Substitution analysis of a nanobody designed against an anti-sigma factor antagonist

The target is an anti-sigma factor antagonist from Rhodospirillales.

Target sequence: MDYTVRDNGGVRELELRGQMTFEADAGFREILAEWEKGGVAECVLNLSAVEYMDSAGLGLLVLANNAAKRTGVVFRLKHPRGQVRELIEISEFHTLIPCEF

Starting nanobody, numbered sequentially along the chain: QVQLQESGGGLVQPGGSLRLSCAASGGTDRTLRMSWVRQAPGEGREWVSSILSYGGILFYADSVKGRFTIARDNVKNTLYLLMDSLKSDDTAVYYCAKLTQSPSGRLTKHWGQGTQVTVSS

Here is the predicted structure of the unmutated complex.
Amino acid sequence: MDYTVRDNGGVRELELRGQMTFEADAGFREILAEWEKGGVAECVLNLSAVEYMDSAGLGLLVLANNAAKRTGVVFRLKHPRGQVRELIEISEFHTLIPCEF
Amino acid sequence: QVQLQESGGGLVQPGGSLRLSCAASGGTDRTLRMSWVRQAPGEGREWVSSILSYGGILFYADSVKGRFTIARDNVKNTLYLLMDSLKSDDTAVYYCAKLTQSPSGRLTKHWGQGTQVTVSS
């Protein structure tokens, strides 16, 4: 999994690419580490370029959401597509983490 | 074919406790997630709690956090919901759900029949 960072007005947008599976753990650790430093007020994960997600990907979203609540970061998702959108909808993750489709 | 059977519901006073069980059987597809979902009279379904196959990660709706505990016994293939400090607005039919993925990647959500929990006002 790769990602691109865009900061705009105190909002950090991360465009994720590839697959959100177990191998995405390192990239998520980097994202969450920045929240511990206190320099991020809001983070948006743009999922439009993520092609696949499994239970590990869902787990990373849960861990990120918990970290956001602990650190005061506003955390939301946007634009899941294909299999990723189906997984989020069938698992009802949009009721746990705010999600713009 | 996946079958889910809930049990353990009943009538309880506010402040009381219940333990729900969901016996799971059948099916060969990989389990991604097991969940409890409830539906109060005249309302839509509300997600309550889940456990993921990845790392056994647990998560809860804010309305039940600190009061409910989800647990899974993989030997018995049974999902539990331990409910403490019950309130009248916890009154609902509680459903067990299982999300599976086939080898081809197809997602399927399986539901039980539900068990009634009633917290007397």

All structures and outcomes described here are computed predictions, and no binding was measured.

The variant L99Q/Q101M is strongly disfavored relative to the starting design. In the starting nanobody's CDR3, Leu99 rests against target Ile90 and Gln101 hydrogen bonds to target Tyr52. The variant cannot be placed reliably on the target. It may suffer from making a nonpolar contact polar, from removing a hydrogen-bonding amide, or from both.

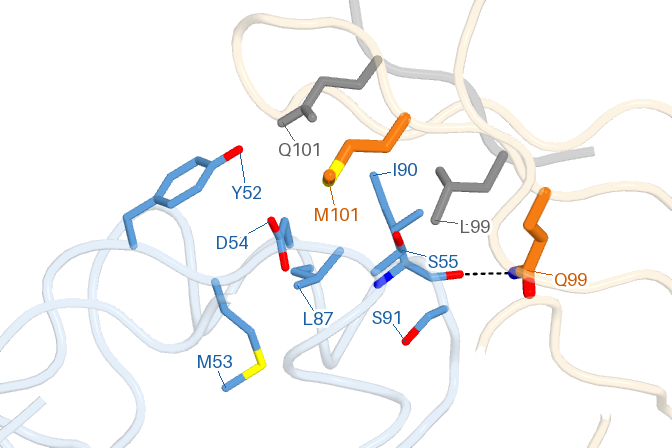
L99Q/Q101M near target Tyr52, Ile90 and Ser91, with old side chains in gray, new ones in orange and target residues in blue. Only one of the repeated predictions is pictured each time, with dashes for its possible hydrogen bonds; the text counts only contacts that most of the models share.

R33I/K109L is predicted to be harmless but offers no gain, so the starting design remains the current lead. In CDR1, Arg33 touches target Ser91 and Phe93 and hydrogen bonds to the Ser91 backbone, whereas Ile33 lies against target Leu58 and Ser91. In CDR3, Leu109 still touches target Ile90 but lacks the lysine's hydrogen bond to that residue's backbone and its salt bridge to target Glu92. Either both changes matter little or their effects cancel.

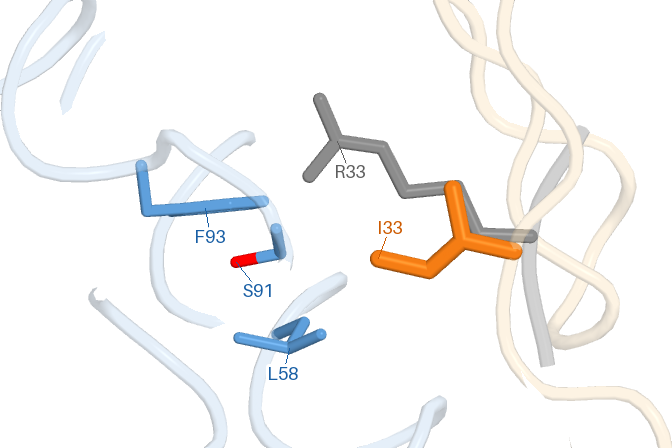
R33I beside target Leu58, Ser91 and Phe93.

Tyrosines at the same positions, R33Y/K109Y, are predicted to impair binding. Both positively charged side chains that bond to the target backbone are replaced by rigid rings, which may fit less readily. No dependable pose emerges to show which is responsible.

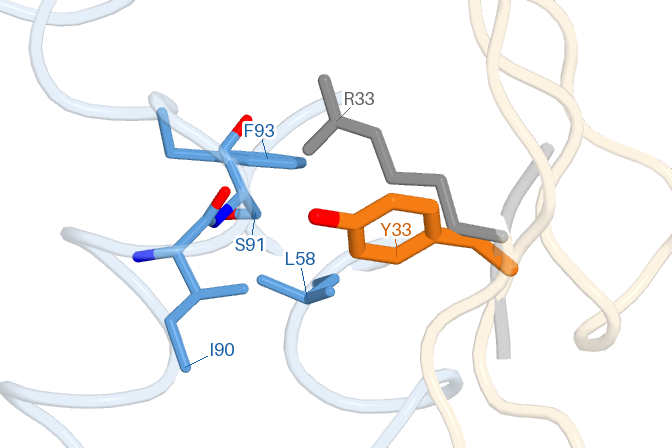
R33Y beside target Leu58, Ile90, Ser91 and Phe93.

L52T/T108Y is far inferior by the score. Leu52 in CDR2 makes a hydrophobic contact with target Leu58, while Thr108 in CDR3 has no consistent partner. A shorter, more polar residue at 52 could weaken that contact, but the variant's placement is uncertain and the added tyrosine may also contribute.

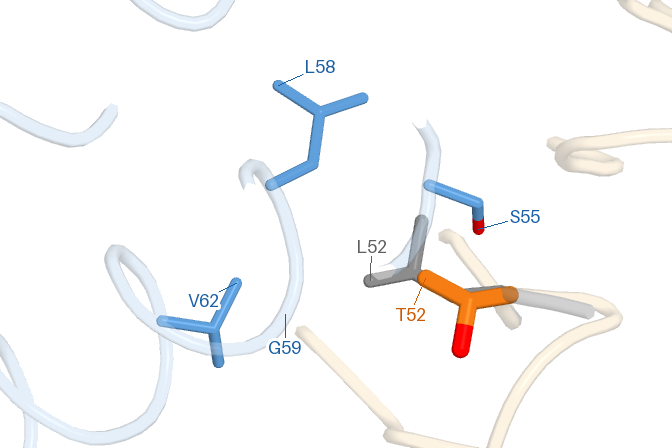
L52T overlaid on the earlier design's pose, with target Ser55, Leu58, Gly59 and Val62.

R33L/R106K is strongly favored by the calculation and becomes the current lead. Binder Leu33 keeps contact with target Ser91 but gives up the arginine's hydrogen bond and its contact with target Phe93. Binder Trp47 and Leu99 gain contacts with target Glu92 and Ser91, respectively, and binder Ile57 loses target Leu63. Neither residue at binder position 106 engages the target steadily, so position 33 is the likelier, though unproven, source of the gain. Leucine may avoid the cost of burying a charge in largely nonpolar surroundings.

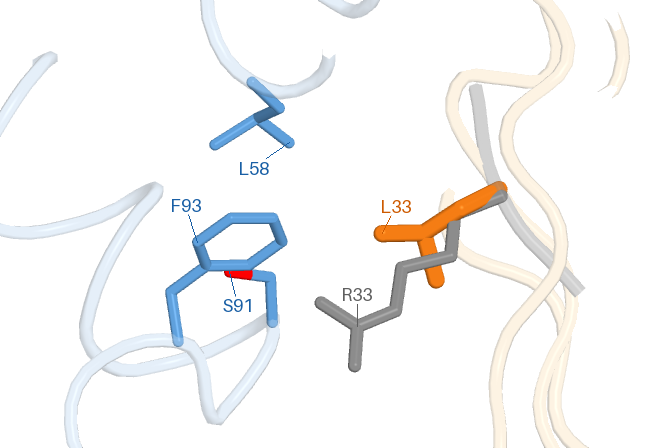
R33L beside target Leu58, Ser91 and Phe93.

On this background, L32H/L99Y is predicted to be very harmful. In the current lead, Leu32 of CDR1 touches target Ser55 and hydrogen bonds to it through the main chain, while binder Leu99 meets target Ile90 and Ser91. More polar rings may fit these sites poorly, although the model finds no convincing arrangement for the variant.

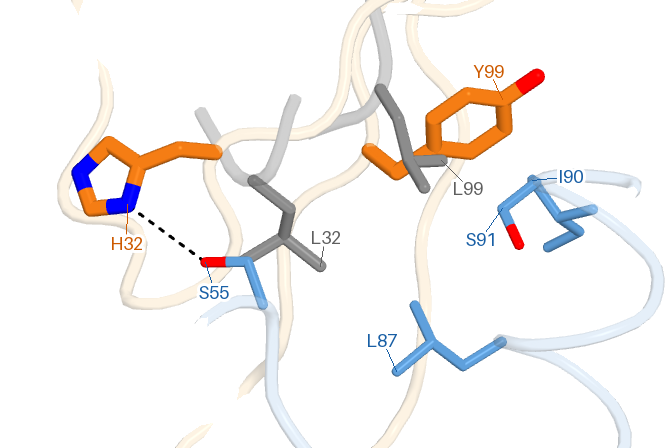
L32H/L99Y with target Ser55, Leu87, Ile90 and Ser91.

L52Y/S53D is predicted to impair binding severely. These CDR2 positions supply the leucine contact with target Leu58 and a main-chain hydrogen bond from residue 53 to target Ser55. Crowding by tyrosine and burial of the aspartate charge are both plausible, but the modelled complex is too uncertain to distinguish them.

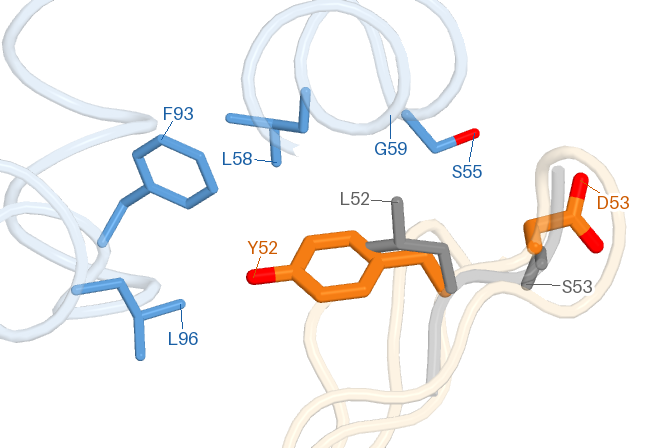
L52Y/S53D with target Ser55, Leu58, Gly59, Phe93 and Leu96.

L33F/Q101A/K109M is strongly disfavored. Binder Phe33 adds a contact with target Leu58, but Ala101 no longer engages target Tyr52, and Met109 touches target Ile90 without the lysine's hydrogen bond or salt bridge. The contacts recently gained by binder Trp47 and Leu99 also disappear. Extra nonpolar surface apparently does not make up for these losses.

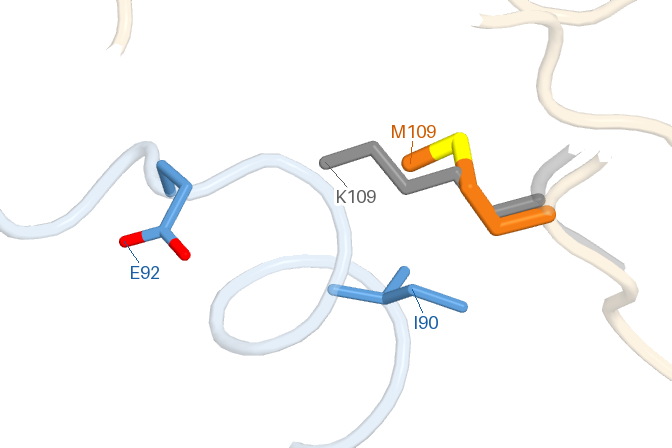
K109M beside target Ile90 and Glu92.

By the score, L32D/I57S/L107W is far inferior to the current lead. Binder Asp32 still touches target Ser55, but the main-chain hydrogen bonds to that serine from binder residues 32, 53 and 54 are all lost. Ser57 in CDR2 keeps target Val62 and loses Gly59, while Trp107 in CDR3 keeps target Leu87 and Ile90 and exchanges Glu86 for Asp54. The disrupted bonding around target Ser55 is a likely cause, though it cannot be assigned to one substitution.

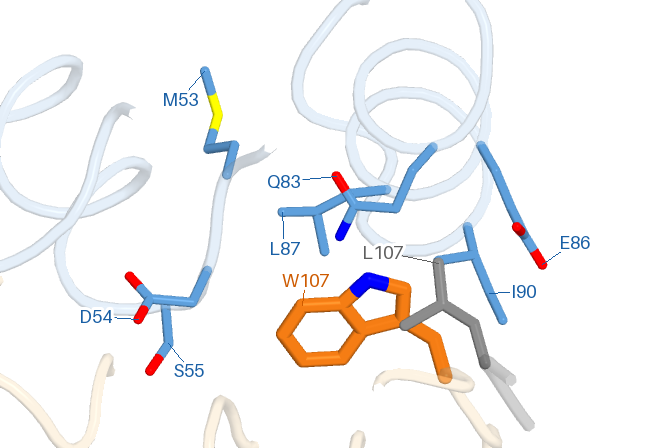
L107W with target Asp54, Glu86, Leu87 and Ile90.

For Y54I/F59N, the model predicts greatly impaired binding. In CDR2, Tyr54 covers target Phe22, Ser55 and Ala56, and Phe59 covers target Val62, Phe93 and Leu96. Ile54 retains only the main-chain bond to target Ser55, Asn59 reaches only target Leu96, and binder Ile57 loses its contacts as well. New contacts from binder Ser53 to target Ser55 and from binder Leu58 to target Phe93 seem a poor exchange for the broad faces of two rings.

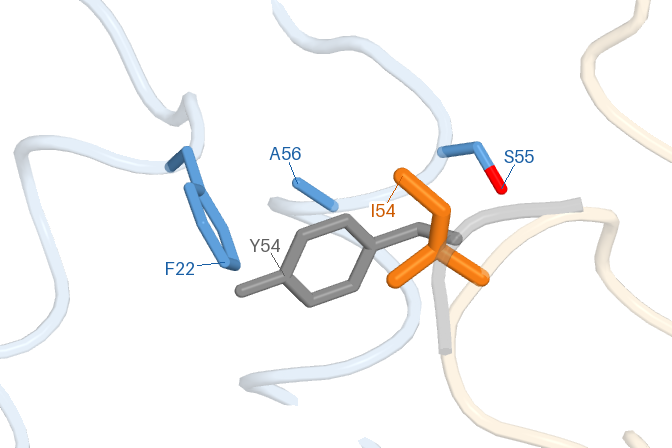
Y54I beside target Phe22, Ser55 and Ala56.

L33M/L58T/L107H is predicted to improve binding, and all three substitutions pass into the current lead. Binder His107 preserves the leucine's contacts with target Glu86, Leu87 and Ile90, reaches target Gln83, and hydrogen bonds to both Gln83 and Glu86. Binder Met33 still touches target Ser91, binder Thr58 gives up a marginal contact with target Val62, and binder Trp47 loses target Glu92. Histidine offers the clearest explanation, since its ring can both pack and hydrogen bond along a partly polar helix, but it is not tested alone.

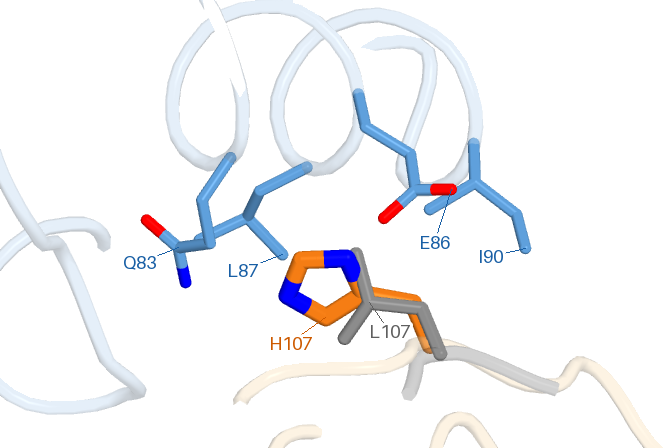
L107H beside target Gln83, Glu86, Leu87 and Ile90.

M33Y/K109V is strongly disfavored by the calculation. Binder Tyr33 gains contact with target Leu58 and a hydrogen bond to the backbone of target Ile90. Binder Val109 still touches Ile90 but loses the lysine's bond to it and the salt bridge to target Glu92, and binder Leu99 separates from target Ser91. A ring at 33 again accompanies the loss of Lys109, so their costs cannot be told apart.

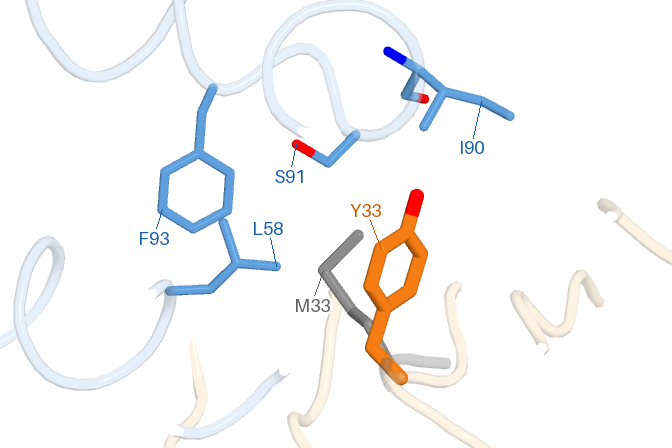
M33Y beside target Leu58, Ile90, Ser91 and Phe93.

L32Y/L52K/K109P is predicted to be very harmful. It enlarges the residue against target Ser55, introduces a charge where leucine meets target Leu58, and replaces the partner of target Glu92 with a backbone-constraining proline. Any of these could explain why the model settles on no reliable complex.

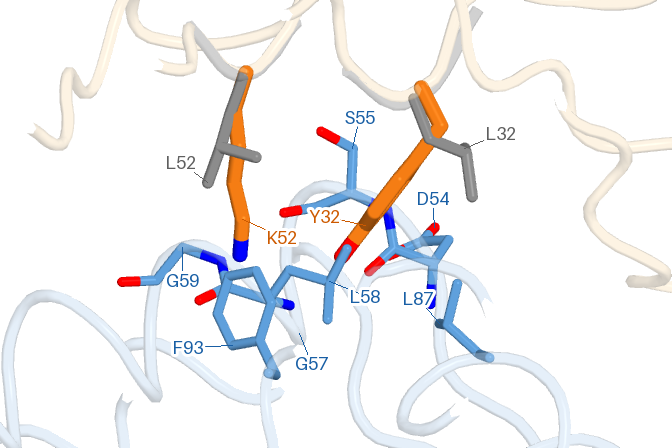
L32Y/L52K overlaid on the earlier design's pose, with target Asp54, Ser55, Leu58 and Phe93.

L32W/Y54W/G105F is markedly inferior by the score. Binder Trp32 extends to target Asp54 and Leu87, while Trp54 trades target Phe22 for Gly59 and loses its main-chain bond to target Ser55. In CDR3, Gly105 grazes target Gln83 and Glu86, but Phe105 finds no steady partner. Binder residues 32, 53 and 101 lose their hydrogen bonds, and His107 no longer packs against target Gln83. The added bulk appears to unsettle the interface, despite a salt bridge gained between framework Asp62 and target Lys69.

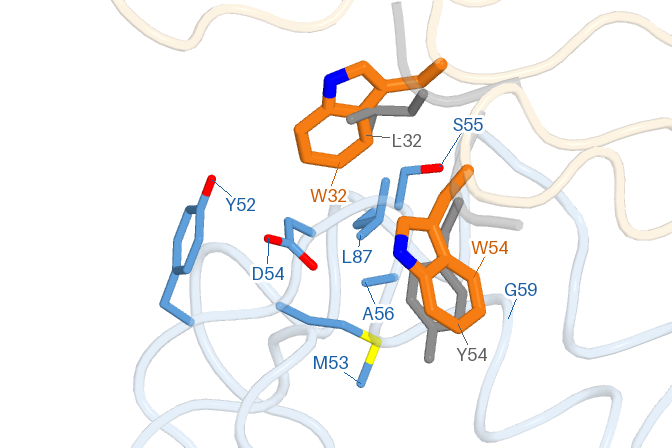
L32W/Y54W with target Tyr52, Asp54, Ser55, Ala56, Gly59 and Leu87.

Y54R/I57L/F59M is expected to impair binding substantially. Binder Arg54 touches only target Ser55 and lacks the main-chain bond, Leu57 loses target Val62, and Met59 loses target Leu96, which framework Trp47 now contacts. The replacements at 57 and 59 remain hydrophobic, so their reduced coverage suggests that shape matters on this surface too.

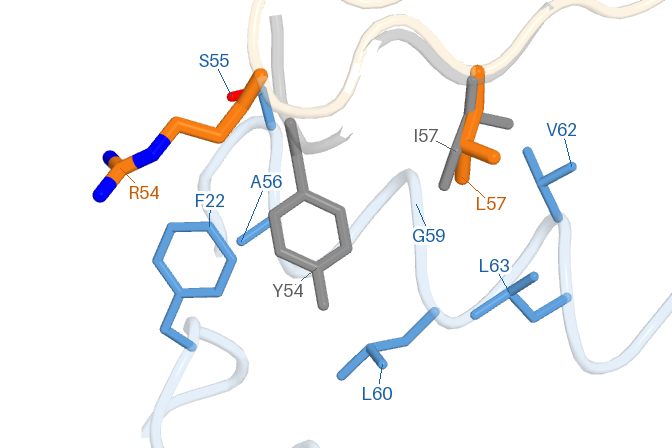
Y54R/I57L with target Phe22, Ser55, Gly59, Val62 and Leu63.

M33H/G105N/H107S is heavily disfavored. Binder His33 keeps target Ser91 and Asn105 reaches target Tyr52, but Ser107 retains only target Ile90. Serine is probably too short to reproduce the histidine's packing and its bonds to target Gln83 and Glu86, although the other substitutions may share the cost.

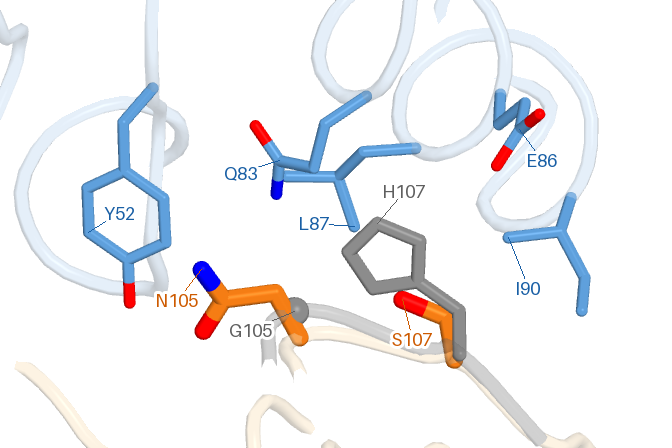
G105N/H107S with target Tyr52, Gln83, Glu86, Leu87 and Ile90.

With L52Y/Q101A/G105K, binding is predicted to be severely impaired. The variant puts a larger ring where binder Leu52 meets target Leu58, removes the amide that bonds to target Tyr52, and replaces a flexible glycine near target Gln83 and Glu86 with a long, charged side chain. Each change could be costly, but the pose is too uncertain for its contacts to explain the result.

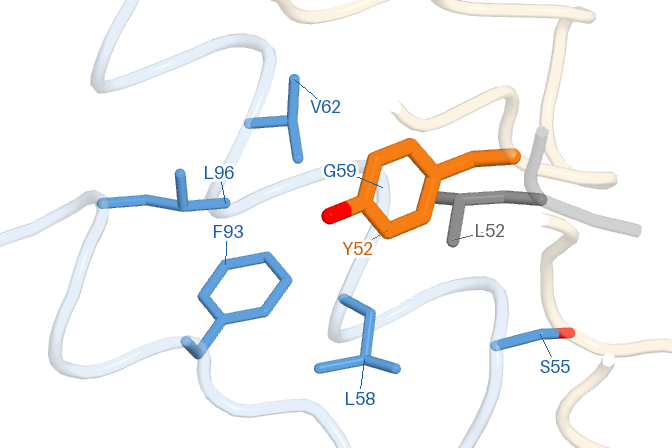
L52Y with target Ser55, Leu58, Gly59, Val62, Phe93 and Leu96.

R30L/L32E is inferior to the current lead by the score. Replacing Arg30 in CDR1 removes a salt bridge to target Asp54. Binder Glu32 hydrogen bonds to both the backbone and side chain of target Ser55, but binder Ser53 loses its own bond there and His107 loses its packing against target Glu86. A more negative loop may be poorly suited to the neighborhood of target Asp54.

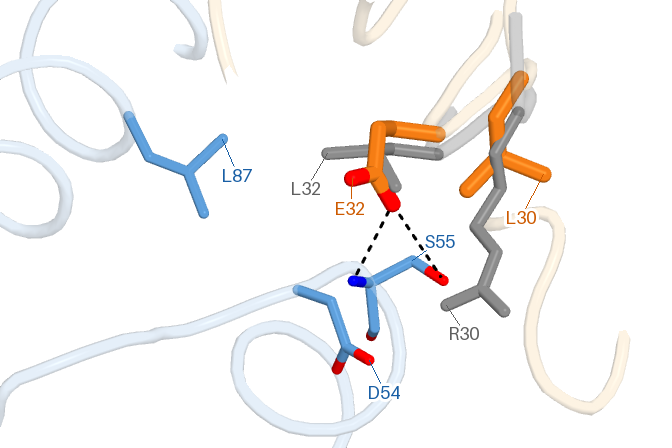
R30L/L32E with target Asp54, Ser55 and Leu87.

The best design overall comes from R33L/R106K followed by L33M/L58T/L107H, and so differs from the starting nanobody by R33M/L58T/R106K/L107H. It is far superior to the start by the score, and its interface is predicted with confidence.

Final sequence: QVQLQESGGGLVQPGGSLRLSCAASGGTDRTLMMSWVRQAPGEGREWVSSILSYGGITFYADSVKGRFTIARDNVKNTLYLLMDSLKSDDTAVYYCAKLTQSPSGKHTKHWGQGTQVTVSS

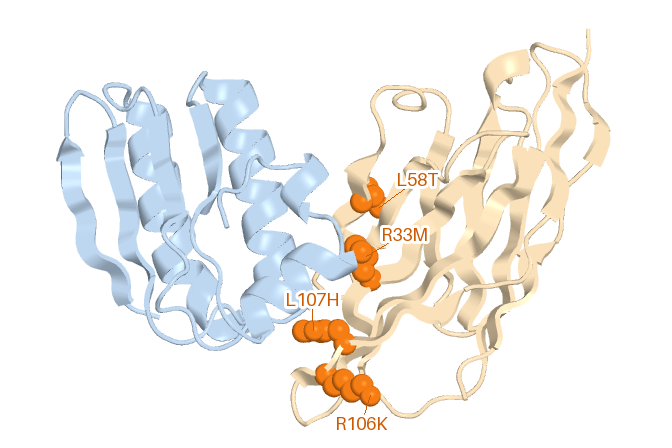
The final complex, with the target in pale blue, the binder in pale orange and the side chains of R33M/L58T/R106K/L107H as orange spheres.

The predictions favor a binder that covers this target's nonpolar helical surface with closely fitting side chains. In CDR2, these are leucine at 52 against target Leu58, tyrosine at 54 over target Phe22 and Ala56, isoleucine at 57 along target Gly59, Val62 and Leu63, and phenylalanine at 59 against target Val62, Phe93 and Leu96. Binder Leu99 covers target Ile90 and Ser91, and the favored variants carry an uncharged, flexible leucine or methionine at binder position 33. Leucine at binder position 32 sits against target Ser55, which hydrogen bonds to the main chain of binder residues 32, 53 and 54.

Around this core, the calculation favors matched polar partners: binder His107 with target Gln83 and Glu86, binder Gln101 with target Tyr52, and binder Arg30 and Lys109 with target Asp54 and Glu92, although one variant loses Lys109 at no net cost. It disfavors variants that put rings at binder positions 32, 33, 52 or 99, introduce charges at 32 or 52 to 54, remove the rings at 54 and 59, or shorten the side chains at 101 or 107. Because every variant combines substitutions, these preferences are inferred from groups of changes rather than established position by position.